Scientist: The target is an XRE-family HTH domain of a DNA-binding transcriptional regulator from Lactonifactor: MEEKQTEIWSRIGANLRNCRQVQGLTQEELGNRLGVTRNYICSLEKGKCNPTVERIWKISKILDVSMETILRGTEDAVED

The starting antibody Fv, numbered sequentially along each chain, is: VH: QVQLVQSGAEVKKPGASVKLSCKASGYTSTRYRMHWVRQAPGQSLEWLGWIFMRDGYTQYSQKFQDRVTITRDTSARTSYMELSSLRSGDTAVYFCARLEAGRYENYLDYWGKGTLVTVSS VL: DIQMTQSPDSLAVSLGERATINCKSSQSLYDDSDEKNFLAWYQQKPGQPPKVLIYWGSNRVSGVPDRFSASGSGTDFTLTISSLQAADVAVYYCHQRKNSQWTFGQGTKVEIK

Colleague: All structures and binding changes here are computed predictions, not laboratory measurements.

Scientist: What do heavy Y104R in CDR-H3 and light N99S in CDR-L3 do?

Colleague: The modelled interaction gets stronger, making this the working design. Heavy Tyr104 has no steady contact, whereas arginine hydrogen-bonds to target Asn18 and Gln21 and packs against Gln21 and Val22. Light 99 only grazes target Glu28 either way. Arginine's reach may explain the gain, though the substitutions come together.

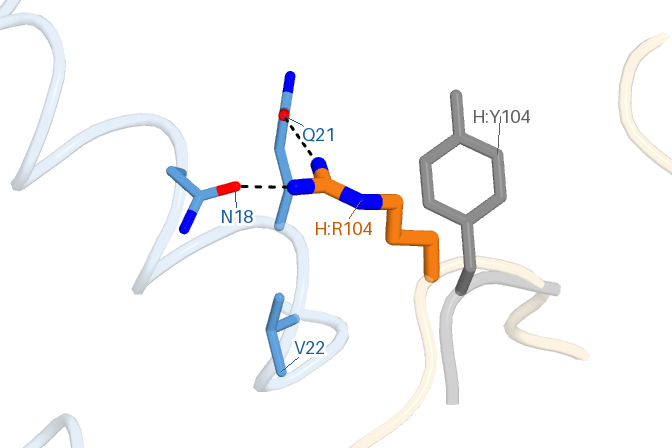
Heavy Y104R near target Asn18, Gln21 and Val22, with the old side chain gray, the new orange and target residues blue. Each close-up shows one of several predicted models, with close polar atoms joined by dashes; the text counts only contacts that most of the models share.

Scientist: Next, heavy R33L in CDR-H1 with heavy Y57F in CDR-H2?

Colleague: The modelled interaction is far weaker, with no reliable pose. Leucine cannot keep heavy Arg33's salt bridge to target Glu29, and heavy 57, which lies against target Arg33, loses its hydroxyl. Either could matter.

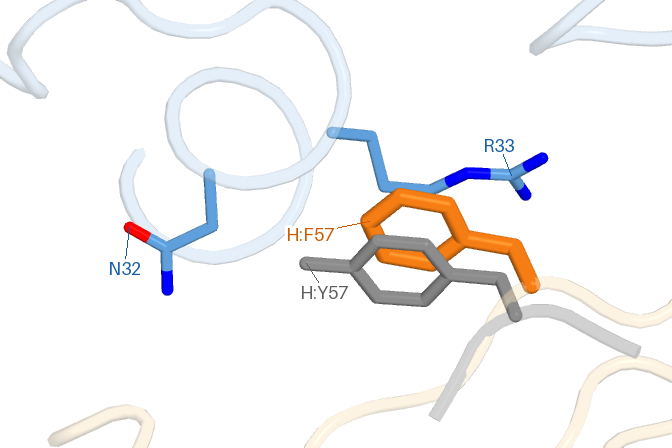
Heavy Y57F near target Asn32 and Arg33.

Scientist: And heavy R54H, D55E and Q59N, all in CDR-H2?

Colleague: They weaken the modelled interaction sharply, leaving the placement uncertain. In the working design, heavy Arg54 and Asp55 form salt bridges with target Asp64 and Arg33, and heavy Gln59 hydrogen-bonds to target Asn32. Histidine is mostly neutral, and the other substitutions alter reach.

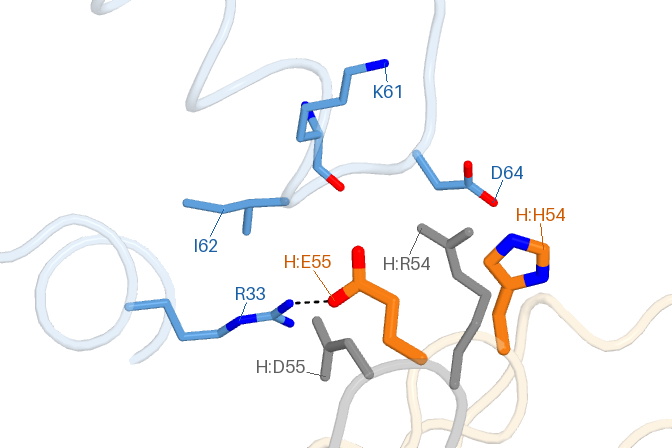
Heavy D55E and R54H near target Arg33, Lys61, Ile62 and Asp64.

Scientist: What about heavy R104Q with light R97K and S100Q in CDR-L3?

Colleague: Much weaker in the model, without a dependable pose. Besides heavy Arg104's contacts, this risks light Arg97's bonds to target Glu29 and the Gly24 backbone, and light Ser100's to target Glu28. Lysine keeps the charge but lacks arginine's hydrogen-bonding geometry.

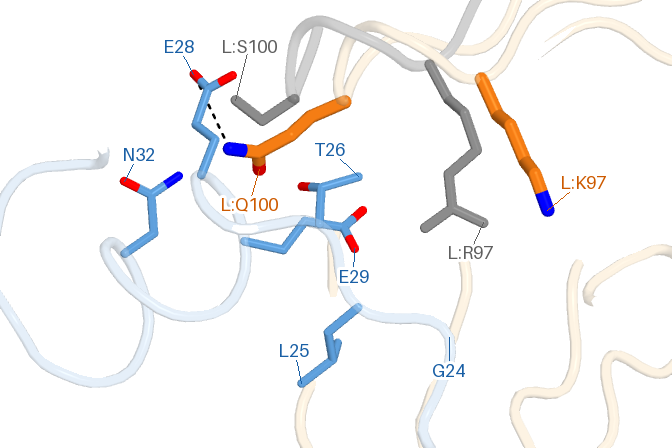
Light S100Q and R97K near target Gly24, Glu28 and Glu29.

Scientist: Suppose we take heavy D55E, R103N and R104K.

Colleague: The modelled interaction gets weaker. Heavy Glu55 keeps the salt bridge to target Arg33, but heavy 103 loses its backbone bond to target Val22. Heavy Lys104 still bonds to target Asn18, yet only packs against Gln21. Charge alone may not replace arginine.

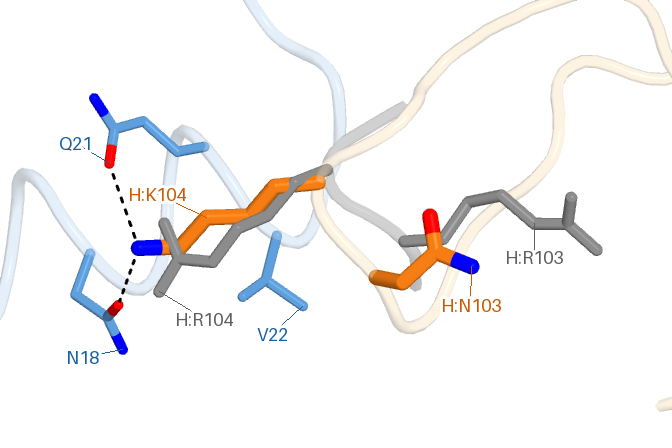
Heavy R104K and R103N near target Asn18, Gln21 and Val22.

Scientist: How about heavy L99T in CDR-H3 and light D34Q in CDR-L1?

Colleague: That gives a far weaker modelled interaction. Heavy 99 makes no steady contact either way. Neutral light Gln34 still touches target Gln21 but loses aspartate's hydrogen bond there and its salt bridge to target Arg20. Light Asp31's bridge to target Arg38 also goes, suggesting a loosened loop.

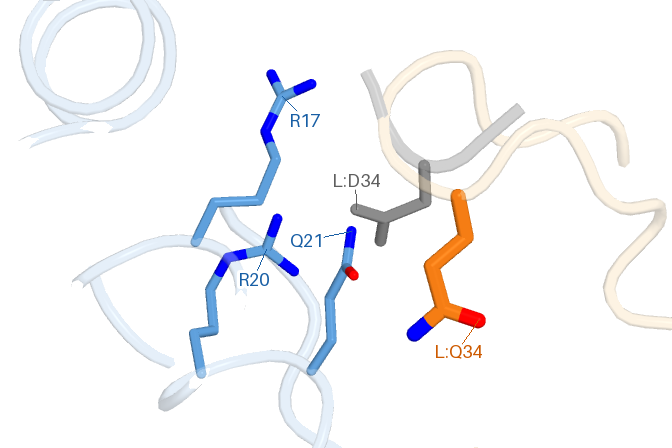
Light D34Q near target Arg17, Arg20 and Gln21.

Scientist: Light F38Y alone, in CDR-L1?

Colleague: It strengthens the modelled interaction and joins the working design. Both rings rest against target Thr26. Heavy Arg103 gains a backbone bond to target Gly24, while heavy Gly102 loses one to Val22. The contacts don't clearly explain the hydroxyl's benefit.

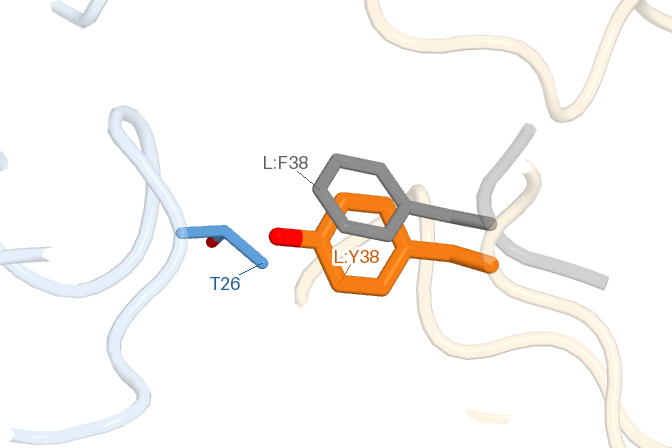
Light F38Y beside target Thr26.

Scientist: Then heavy R31N, R54K and A101R, one in each heavy CDR?

Colleague: The modelled interaction gets stronger, and all three carry forward. Heavy 31 gives up its salt bridge to target Asp64, while heavy Lys54 keeps its own. Heavy Ala101 only brushes target Gln23, but arginine bonds to it and to the Ile62 backbone, and packs against Leu25. That plausibly outweighs the like charge of nearby target Arg33.

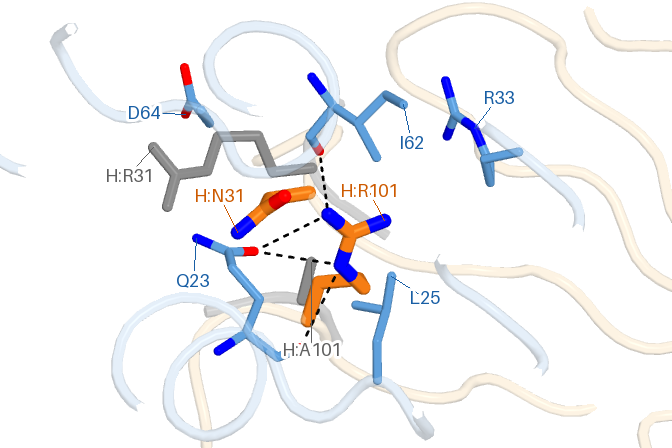
Heavy A101R and R31N near target Gln23, Leu25, Arg33, Ile62 and Asp64.

Scientist: What happens with heavy Y57R and light D31S?

Colleague: The modelled interaction weakens greatly, and no convincing pose emerges. Heavy Tyr57 bonds to target Asn32's backbone and lies against target Arg33, which an arginine might repel. Serine cannot keep light Asp31's salt bridge to target Arg38.

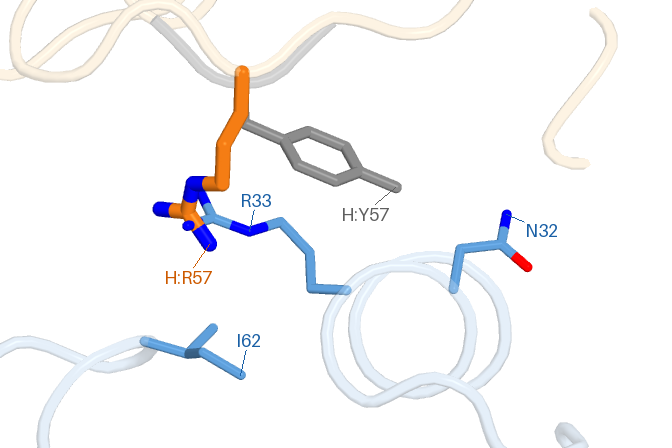
Heavy Y57R, overlaid on the earlier design's pose, near target Asn32, Arg33 and Ile62.

Scientist: And heavy R104S by itself?

Colleague: The modelled interaction is weaker. Serine only skims the target, losing arginine's hydrogen bonds to Asn18 and Gln21 and its packing against Val22. This isolates heavy 104, where a long hydrogen-bond donor appears useful.

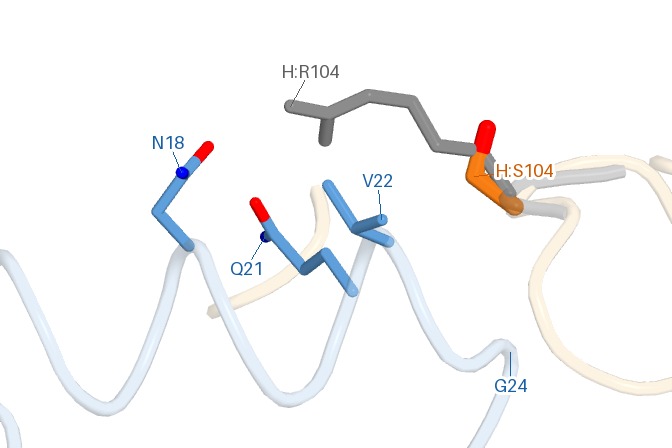
Heavy R104S near target Asn18, Gln21, Val22 and Gly24.

Scientist: What of light S33T and D34N in CDR-L1?

Colleague: Far weaker in the prediction, with no settled pose. Light Ser33 hydrogen-bonds to target Arg17 and Gln27, where threonine's methyl might crowd it. Asparagine keeps light Asp34's shape but removes the charge facing target Arg20.

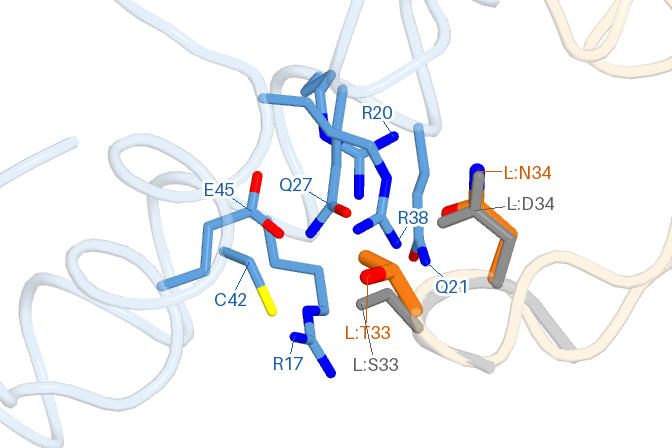
Light S33T and D34N, overlaid on the earlier design's pose, near target Arg17, Arg20, Gln21 and Gln27.

Scientist: Now heavy R33Q with heavy F52L in CDR-H2?

Colleague: The modelled interaction is essentially unchanged, and the working design stays. Heavy Gln33 loses the salt bridge to target Glu29 and just grazes Leu25, while heavy 52 only brushes target Arg33 either way. That bridge seems dispensable here, perhaps because light Arg97 also pairs with Glu29.

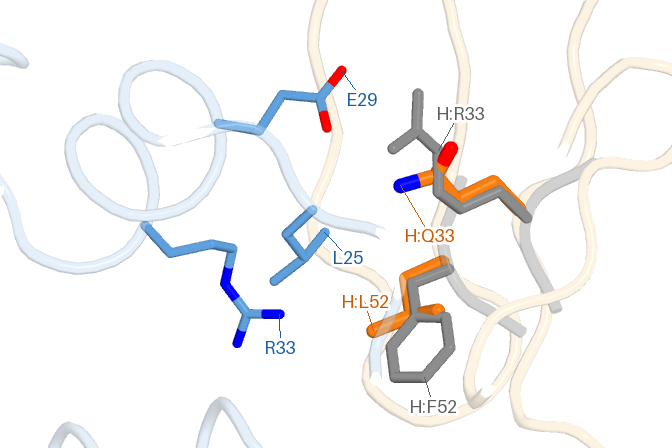
Heavy R33Q and F52L near target Leu25, Glu29 and Arg33.

Scientist: How do heavy N106L in CDR-H3 and light S100T fare?

Colleague: They make the modelled interaction much weaker. Leucine packs against target Gly24 but cannot keep heavy Asn106's bond to its backbone. Light Thr100 touches target Glu28 and Glu29, without serine's hydrogen bonds to Glu28 and Asn32. Packing seems a poor exchange for these bonds.

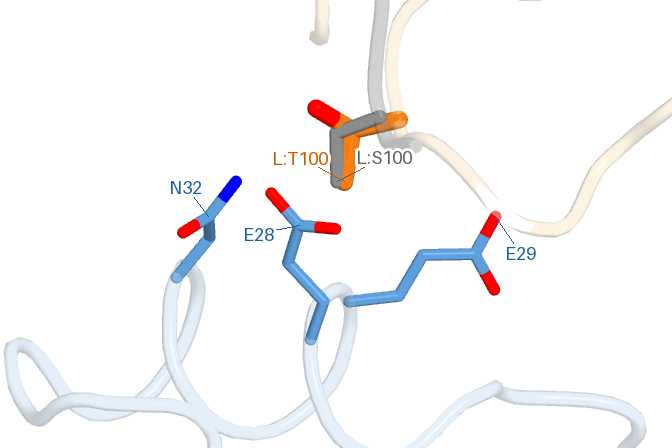
Light S100T near target Glu28, Glu29 and Asn32.

Scientist: Consider heavy Y57V, R103W and R104W.

Colleague: The modelled interaction falls steeply, and the pose is unreliable. Valine lacks heavy Tyr57's ring and hydroxyl. Bulky tryptophans may disrupt heavy Arg103's backbone pairing with target Val22 and Gly24, and heavy Arg104's bonds to target Asn18 and Gln21.

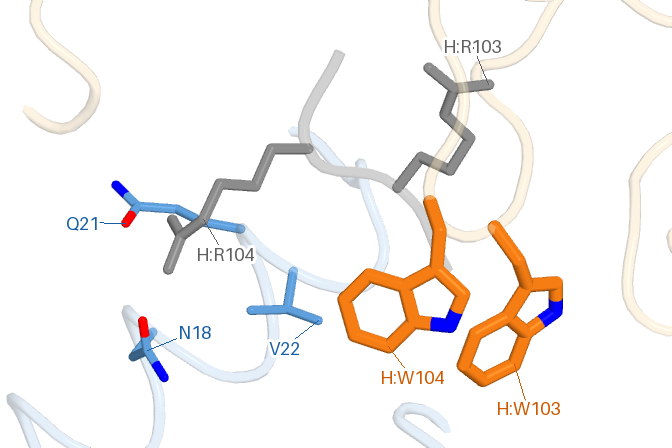
Heavy R104W and R103W, overlaid on the earlier design's pose, near target Asn18, Gln21 and Val22.

Scientist: And light D34E, S99T and S100T?

Colleague: Much weaker, as modelled. Light Glu34 keeps the bonds to target Arg20 and Gln21, and light 99 still only grazes target Glu28. Light Thr100 again loses the hydrogen bonds to target Glu28 and Asn32, making it the likeliest cause, though it isn't isolated.

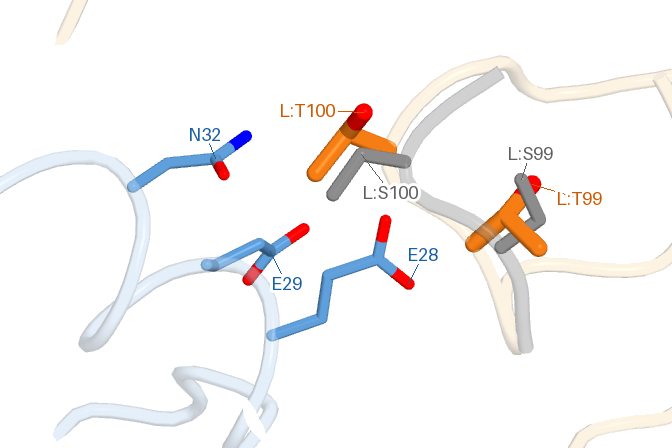
Light S100T and S99T near target Glu28, Glu29 and Asn32.

Scientist: What comes of heavy R101Y with light R97Q?

Colleague: A far weaker modelled interaction. Heavy Tyr101 merely packs against target Gln23, losing arginine's bonds to Gln23 and Ile62. Light Gln97 skims target Thr26 and gives up Gly24 and Glu29. Heavy 102 and 103 lose backbone bonds too, so both arginines may help position CDR-H3.

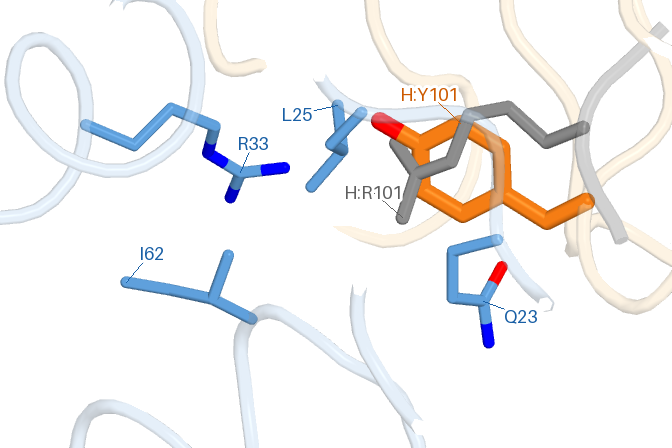
Heavy R101Y near target Gln23, Leu25, Arg33 and Ile62.

Scientist: How about heavy N106D with light R97N and S100G?

Colleague: The modelled interaction gets much weaker, with no trustworthy pose. Aspartate lacks the donor heavy Asn106 offers target Gly24's backbone. Light Asn97 has no charge for target Glu29, and light Gly100 no hydroxyl for target Glu28 and Asn32.

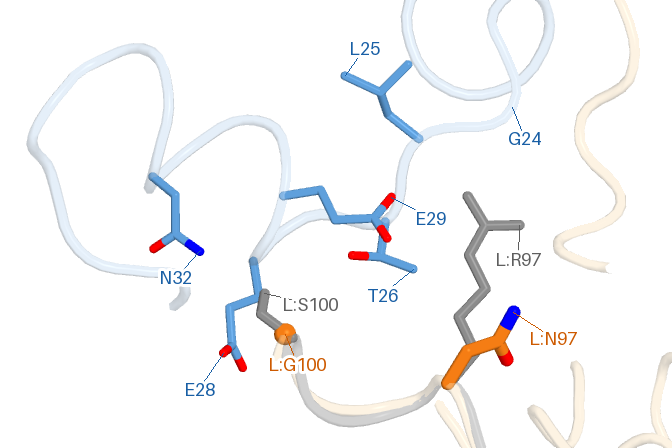
Light S100G and R97N, overlaid on the earlier design's pose, near target Gly24, Glu28, Glu29 and Asn32.

Scientist: And heavy D55N with light S33K and Y38N?

Colleague: These greatly weaken the modelled interaction and leave the placement unresolved. Heavy Asn55 drops the charge facing target Arg33, light Lys33 could repel target Arg17, and light 38 loses the ring against target Thr26. Their shares can't be separated.

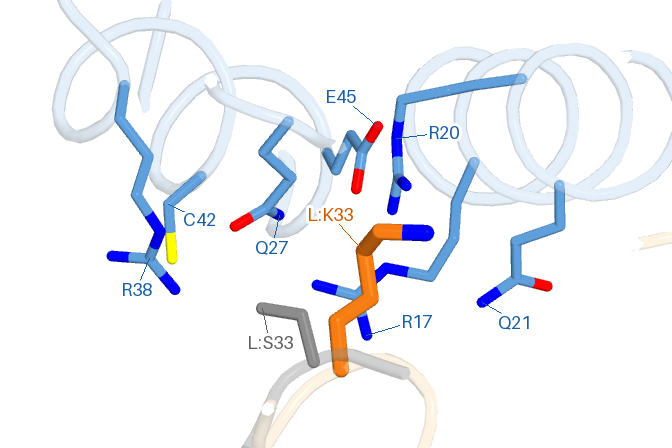
Light S33K, overlaid on the earlier design's pose, near target Arg17, Arg20, Gln21 and Gln27.

Scientist: Which design comes out best overall?

Colleague: The one with heavy R31N, R54K, A101R and Y104R and light F38Y and N99S. Its modelled interaction is far stronger than the start's, with a confidently predicted interface: VH: QVQLVQSGAEVKKPGASVKLSCKASGYTSTNYRMHWVRQAPGQSLEWLGWIFMKDGYTQYSQKFQDRVTITRDTSARTSYMELSSLRSGDTAVYFCARLERGRRENYLDYWGKGTLVTVSS VL: DIQMTQSPDSLAVSLGERATINCKSSQSLYDDSDEKNYLAWYQQKPGQPPKVLIYWGSNRVSGVPDRFSASGSGTDFTLTISSLQAADVAVYYCHQRKSSQWTFGQGTKVEIK

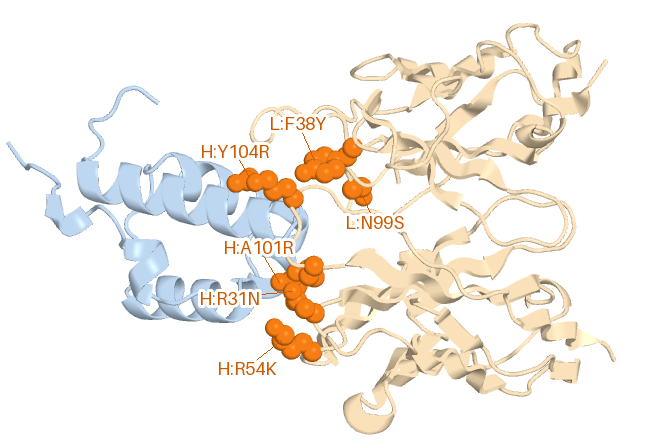
The final complex, target pale blue and binder pale orange, with side chains that differ from the start as orange spheres.

Scientist: So what does this target want from a binder?

Colleague: The predictions favor hydrogen-bond donors along target Asn18 to Gly24: long arginines at heavy 101 and 104, asparagine at heavy 106, and backbone pairing from heavy 102 and 103.

They also favor matched charges: acids at light 31, light 34 and heavy 55 for target Arg38, Arg20 and Arg33, and bases at light 97 and heavy 54 for target Glu29 and Asp64. Small serines suit light 33 and 100, tyrosines suit light 38 and heavy 57, and heavy Gln59 reaches target Asn32.

They disfavor neutralizing those charges, enlarging the serines, placing positive side chains at light 33 or heavy 57, and trading hydrogen bonds for bulk. Only light Tyr38 and heavy Arg104 are supported by single substitutions, so the rest is inferred from combinations.